Interviewer: How does an antibody grip a helical surface where aromatic and aliphatic side chains lie among arginines and glutamines, so that one site needs both greasy packing and polar partners? That is the problem posed by this Sel1 repeat family protein from Nitrospina sp.

The target sequence is: MLASAPVYADDFQDGQNAYRRGEYRVAFEKFKSLAQEGNPQAQWLLSGLYARGMGVARDYVEALMWSAIAGANGVEIAIIGRDMLQKQMAPNQVNDAYKQAREWMKEFNKN

The starting antibody Fv is: VH: QVQLQQPGAELVQPGTSVRLSCKASGYTFTDYHMHWVKQRPGQGLEWIGEIDPEDGETNYNEKFKTKATLTVDKSSSTAYMQLSSLTSEDSAVYYCTRILRGGLYFDYWGQGTLVTVSA VL: DIQMTQSPASLSASVGETVTITCRASGNIYFELAWYQQKQGKSPQLLVYNAIVLADGVPSRFSGSESGTQYSLKINSLQPEDFGSYYCQHNGIFLATFGSGTKLELK

Designer: Every structure and effect we discuss comes from computer prediction, not measurement. H: and L: mark the antibody's heavy and light chains, each numbered sequentially, and unprefixed residues belong to the target. Each round is compared with the running best, initially the starting design.

Interviewer: What happens with H:D55Y in CDR-H2, L:N50M in CDR-L2 and L:F94M in CDR-L3?

Designer: Together they are predicted to improve binding, and all carry forward. L:M50 keeps the packing on Y19 and adds packing and a backbone hydrogen bond with R20. L:M94 covers the same Y60, M84, L85 and Q88 as the phenylalanine. H:D55 only grazes R58, and its replacement finds no steady partner, but H:E57 gains a salt bridge to R58. No single edit can take the credit.

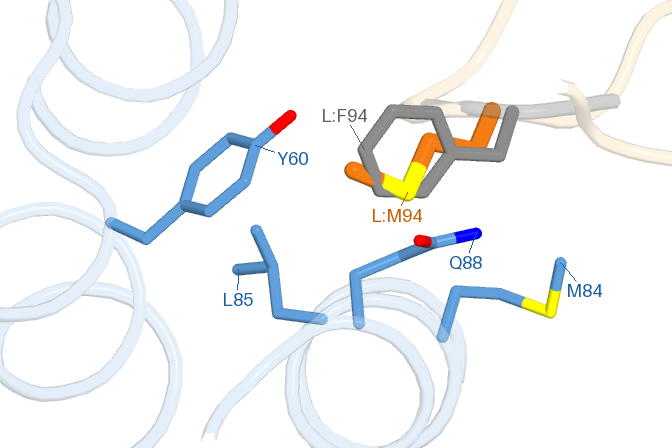
L:F94M beside Y60, M84, L85 and Q88, with the old side chain gray, the new one orange and target residues blue. Each close-up shows one of several predicted models, with close polar atoms joined by dashes; a bond that most other predictions lack is treated as absent in the text.

Interviewer: Next come L:I52D in CDR-L2 and L:G92Y in CDR-L3.

Designer: Predicted affinity falls sharply, and no reliable pose emerges. In the running best, L:I52 packs on R20 and L:G92 makes a backbone hydrogen bond to R52. Aspartate could in principle pair with R20, but I have no trustworthy new contacts to read.

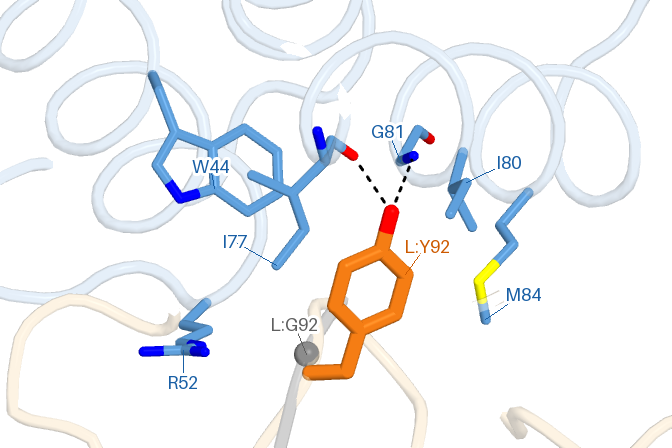
L:G92Y with W44, R52, I77 and I80.

Interviewer: And L:G92Y alone?

Designer: It is predicted to impair binding severely, again with an uncertain pose, so the tyrosine suffices for the loss here. Replacing glycine with a large ring may disturb the backbone contact with R52 in this version of the antibody.

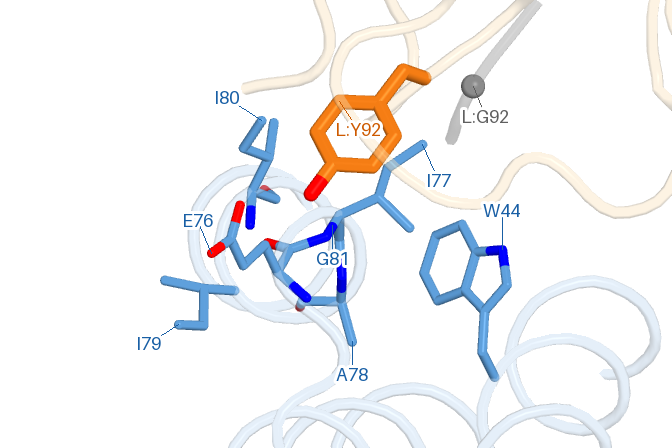
L:G92Y overlaid on the earlier pose, near W44, I77, I80 and G81.

Interviewer: What about H:L104E in CDR-H3, L:I29Y and L:E32G in CDR-L1, and L:H90Q in CDR-L3?

Designer: The set is predicted to destabilize the complex greatly, leaving its geometry unclear. It replaces the H:L104 packing on Y19 and R52, the L:E32 salt bridge to R52, and the L:I29 and L:H90 contacts with I77. Any of these could matter.

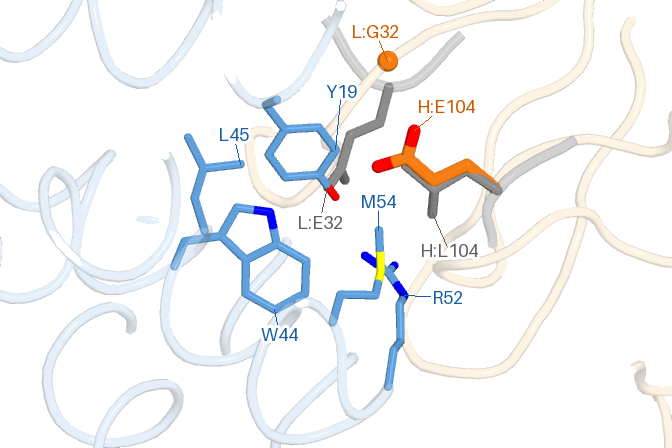
H:L104E and L:E32G overlaid on the earlier pose, near Y19, R52 and M54.

Interviewer: How does L:Y30W fare, in CDR-L1?

Designer: Predicted affinity falls steeply, with no dependable placement. The tyrosine lies against Q41, W44 and V75. Tryptophan offers more aromatic surface, but these surroundings may not accommodate it.

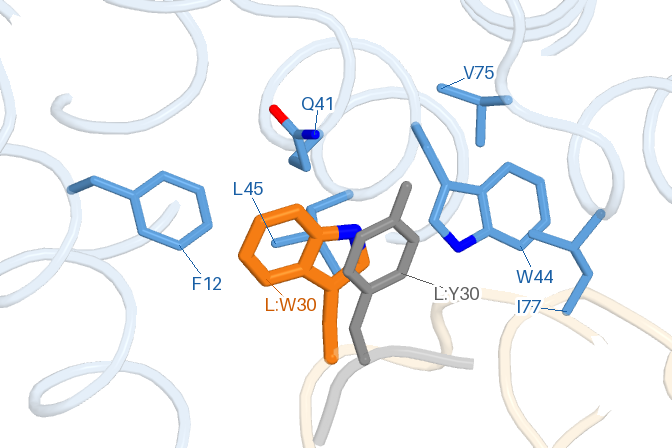
L:Y30W overlaid on the earlier pose, near Q41, W44 and V75.

Interviewer: Suppose L:Y30W comes with L:I52D and L:M94F.

Designer: That is also predicted to impair binding badly, and the pose stays unresolved. The edits alter contacts with W44, R20 and the patch around M84. Since the tryptophan alone gives a large loss, we learn little about its companions.

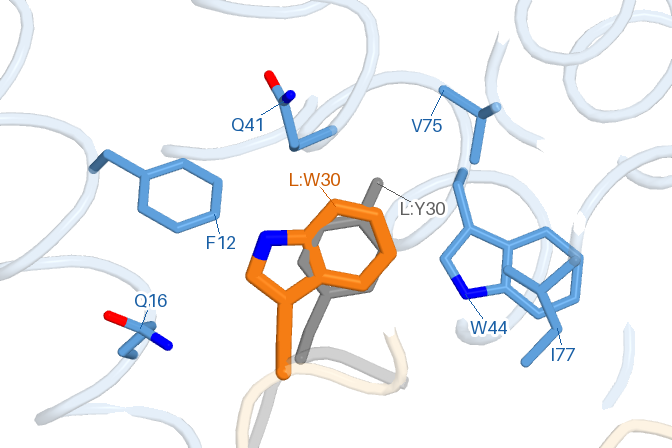
L:Y30W with Q16, Q41, W44 and I77.

Interviewer: What do L:G92Q and L:M94Y do in CDR-L3?

Designer: They are predicted to destabilize the complex strongly, with no convincing pose. One changes the glycine bonded to R52, and the other brings a hydroxyl to the largely greasy Y60, M84 and L85 patch. I cannot separate their effects.

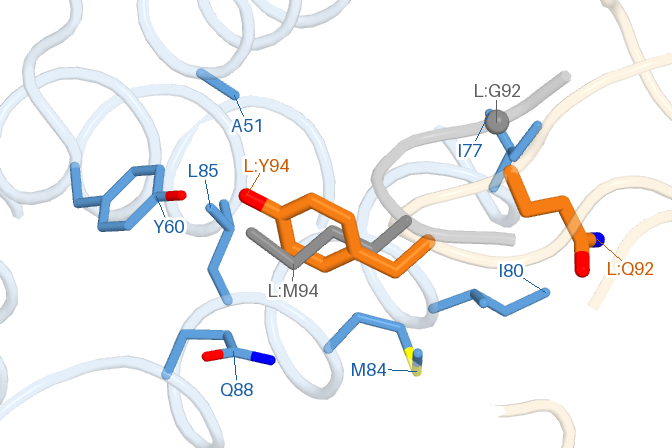
L:M94Y and L:G92Q overlaid on the earlier pose, near Y60, I80, M84 and L85.

Interviewer: Over in CDR-H2, what about H:D52R and H:T58L?

Designer: Predicted affinity falls a long way, and the arrangement is uncertain. H:D52 sits at the fringe of R58, so an arginine there may be repelled. H:T58 bonds to Q88 through its backbone, which leucine could in principle preserve.

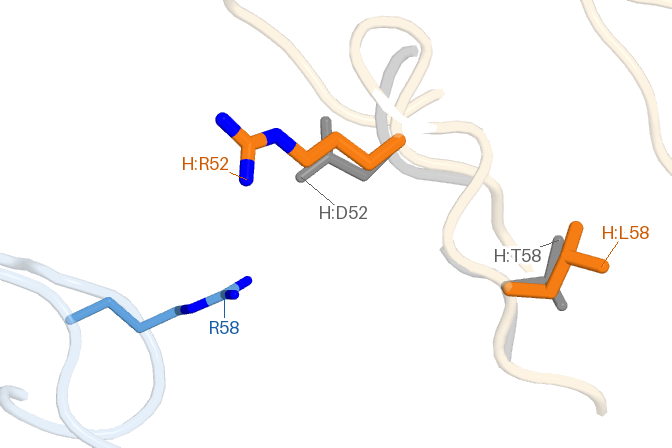
H:D52R and H:T58L overlaid on the earlier pose, with R58.

Interviewer: And H:T58F, together with L:F31I in CDR-L1?

Designer: This pair is predicted to stabilize the complex and joins the running best. H:F58 keeps the backbone bond to Q88. L:F31 packs on Q16, Y19 and L45, whereas the smaller isoleucine touches Q16 and R20. Meanwhile L:Y30 gains L45 and L:E32 gains Y19, suggesting that removing the ring makes room for its neighbours, though neither edit is isolated.

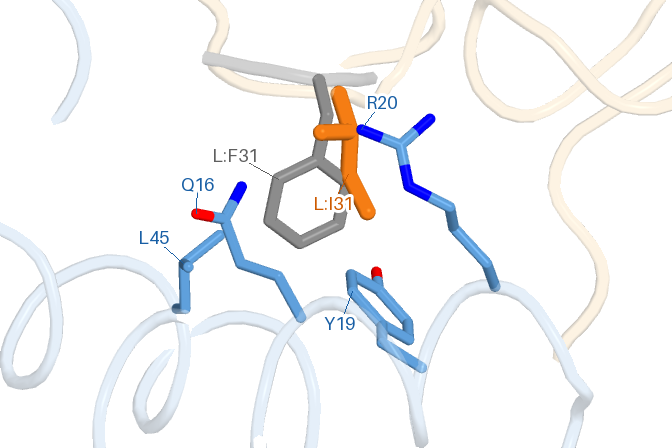
L:F31I with Q16, Y19, R20 and L45.

Interviewer: How does L:Y30W do on that new background?

Designer: It is predicted to impair binding heavily, without a credible pose. The tyrosine it replaces now packs on Q41, W44, L45 and I77. Evidently the smaller neighbour is not enough to admit tryptophan.

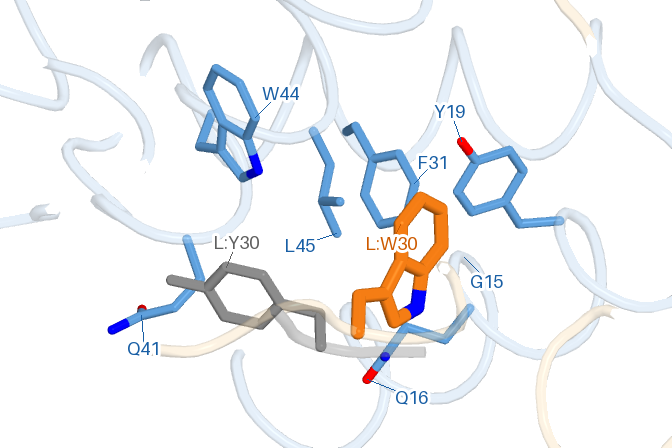
L:Y30W overlaid on the earlier pose, near Y19, Q41, W44 and L45.

Interviewer: What if L:Y30W is joined by L:Y49R in the framework and L:I93K in CDR-L3?

Designer: Predicted affinity again falls sharply, and the pose is doubtful. L:Y49 just brushes R20, so arginine brings like charges close. Lysine puts a charge where L:I93 packs on W44, G48, A51 and L85. Both look unfavorable, but the tryptophan alone could account for the loss.

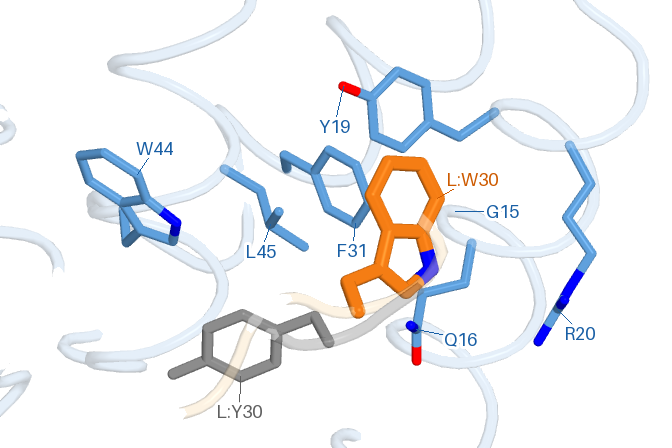
L:Y30W overlaid on the earlier pose, near Y19, R20, W44 and L45.

Interviewer: Take H:N59V in CDR-H2, L:Y30I and L:I31P in CDR-L1, and L:L95Y in CDR-L3.

Designer: They are predicted to destabilize the complex severely, with no settled pose. Valine cannot make the side-chain hydrogen bond that H:N59 offers Q88, isoleucine removes the ring against W44, and proline may distort the loop facing Q16 and R20. L:L95 has only a glancing contact with I80 to lose. The cause remains open.

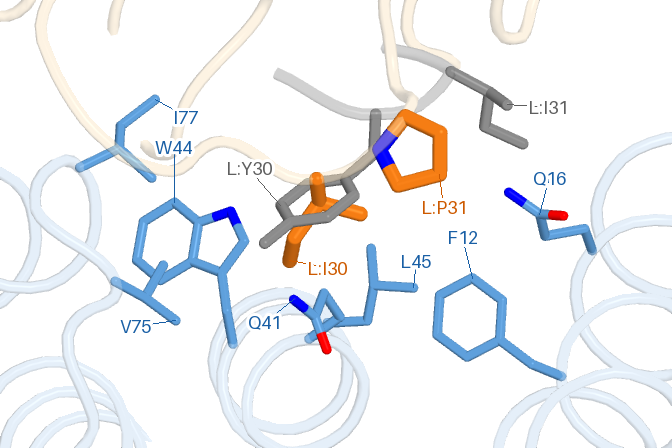
L:Y30I and L:I31P with Q16, Q41, W44 and L45.

Interviewer: What about L:M94F by itself?

Designer: Restoring the phenylalanine is predicted to improve binding, and it is kept. It meets the same Y60, M84, L85 and Q88, while L:I93 loses contact with G48, so the contacts don't explain the gain. A rigid ring may fill this patch better than flexible methionine.

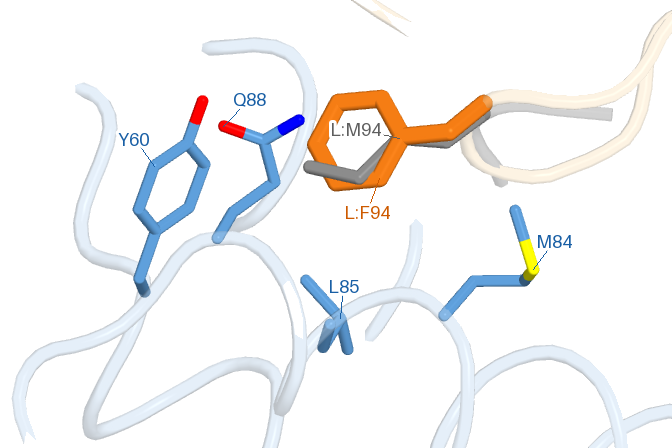
L:M94F with Y60, M84, L85 and Q88.

Interviewer: Now L:Y30F and L:E32N in CDR-L1, with L:G92R and L:I93L in CDR-L3.

Designer: Predicted affinity falls greatly, and the pose cannot be trusted. L:E32 hydrogen-bonds to Y19 and forms a salt bridge with R52. Neutralizing it while adding arginine at L:G92, also near R52, may leave too much positive charge. The edits facing W44 and L85 are milder, but cannot be judged separately.

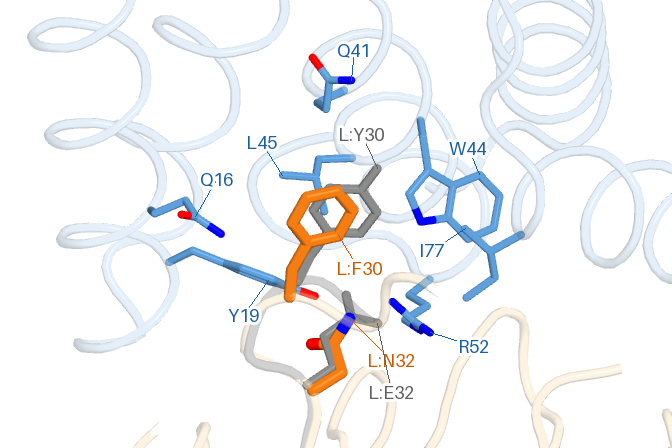
L:Y30F and L:E32N overlaid on the earlier pose, near Y19, W44 and R52.

Interviewer: And L:Y30W paired with L:G92Y?

Designer: The pair is predicted to impair binding drastically, with no reliable pose. It enlarges both the ring on Q41, W44 and L45 and a glycine that now scarcely reaches R52. In this setting, neither edit compensates for the other.

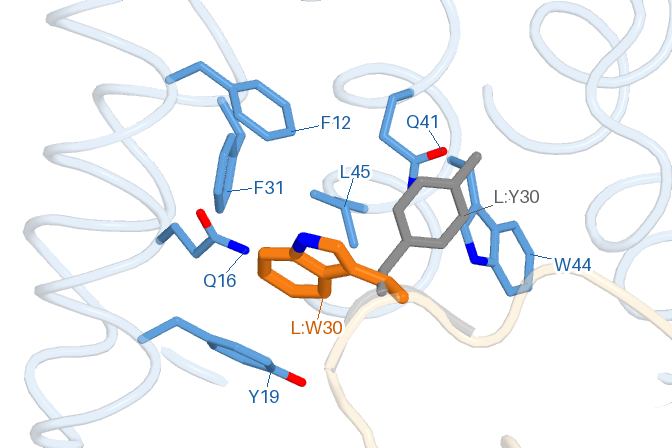
L:Y30W with Y19, F31, W44 and L45.

Interviewer: What happens with L:Y30W and L:G92Y plus L:M50N and L:I52D in CDR-L2?

Designer: Predicted affinity rises, and all four enter the running best. L:W30 trades Q41 for a broad bed of F12, Q16, Y19, F31, W44 and L45, and hydrogen-bonds to Q16. L:Y92 packs on W44, I77, I80 and G81, and hydrogen-bonds to W44. L:D52 adds a salt bridge to its packing on R20, while L:N50 gives up packing there but keeps its backbone bond and the Y19 contact. R52 swaps a backbone bond from L:N91 for one from H:G102.

Only the CDR-L2 edits distinguish this from the previous round. I infer that one or both let the antibody settle into a position where the large rings fit.

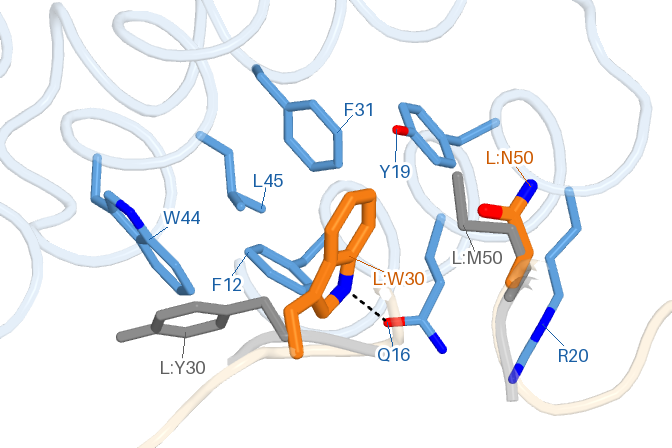
L:Y30W and L:M50N with Q16, Y19, R20, F31 and W44.

Interviewer: How about L:E32D in CDR-L1 and L:I93L in CDR-L3?

Designer: They are predicted to stabilize the complex, and both stay. The shorter L:D32 keeps the hydrogen bond to Y19 but loses the R52 salt bridge, and L:W30 loses F12. Leucine extends isoleucine's packing on L85 to G81 and M84. Its different branching may suit that helix and outweigh the losses, though the edits are not separated.

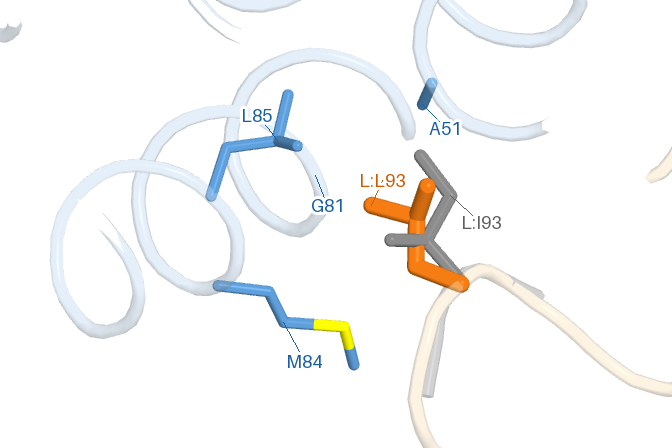
L:I93L with A51, G81, M84 and L85.

Interviewer: Which design is best overall?

Designer: This last one, whose predicted affinity rises far above the start, with a confidently modelled interface. It carries H:D55Y, H:T58F, L:Y30W, L:F31I, L:E32D, L:I52D, L:G92Y and L:I93L.

Its sequence is: VH: QVQLQQPGAELVQPGTSVRLSCKASGYTFTDYHMHWVKQRPGQGLEWIGEIDPEYGEFNYNEKFKTKATLTVDKSSSTAYMQLSSLTSEDSAVYYCTRILRGGLYFDYWGQGTLVTVSA VL: DIQMTQSPASLSASVGETVTITCRASGNIWIDLAWYQQKQGKSPQLLVYNADVLADGVPSRFSGSESGTQYSLKINSLQPEDFGSYYCQHNYLFLATFGSGTKLELK

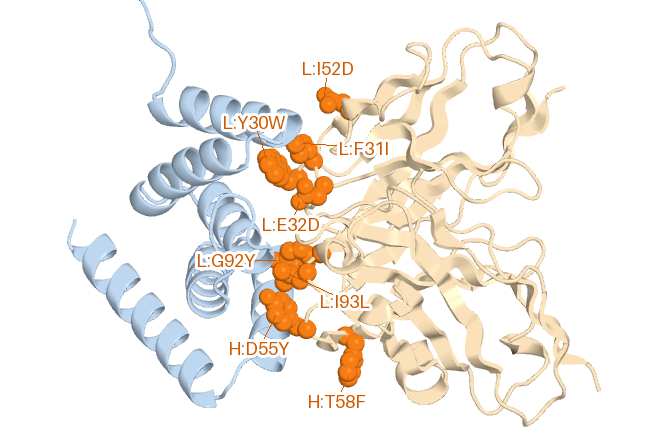
The final complex, with the target pale blue, the binder pale orange and side chains that differ from the start as orange spheres.

Interviewer: So what does this target want from a binder?

Designer: The predictions favor a light-chain core of rings and aliphatic side chains: L:W30 against Y19, F31, W44 and L45, a compact L:I31 beside it, L:Y92 against W44, I77 and I80, and L:L93 and L:F94 over M84 and L85. Around that core they favor acids, with L:D52 and framework L:E66 at R20 and H:E57 at R58. They also favor hydrogen-bond partners, with L:D32 at Y19, L:N50 at R20 and H:N59 at Q88.

They argue against new positive charges near the arginines or in the greasy core, although those edits only appear in combinations. Above all, avoid adding the large rings at L:30 and L:92 without their supporting context. They are favored only together, in the designs that also have L:N50 and L:D52.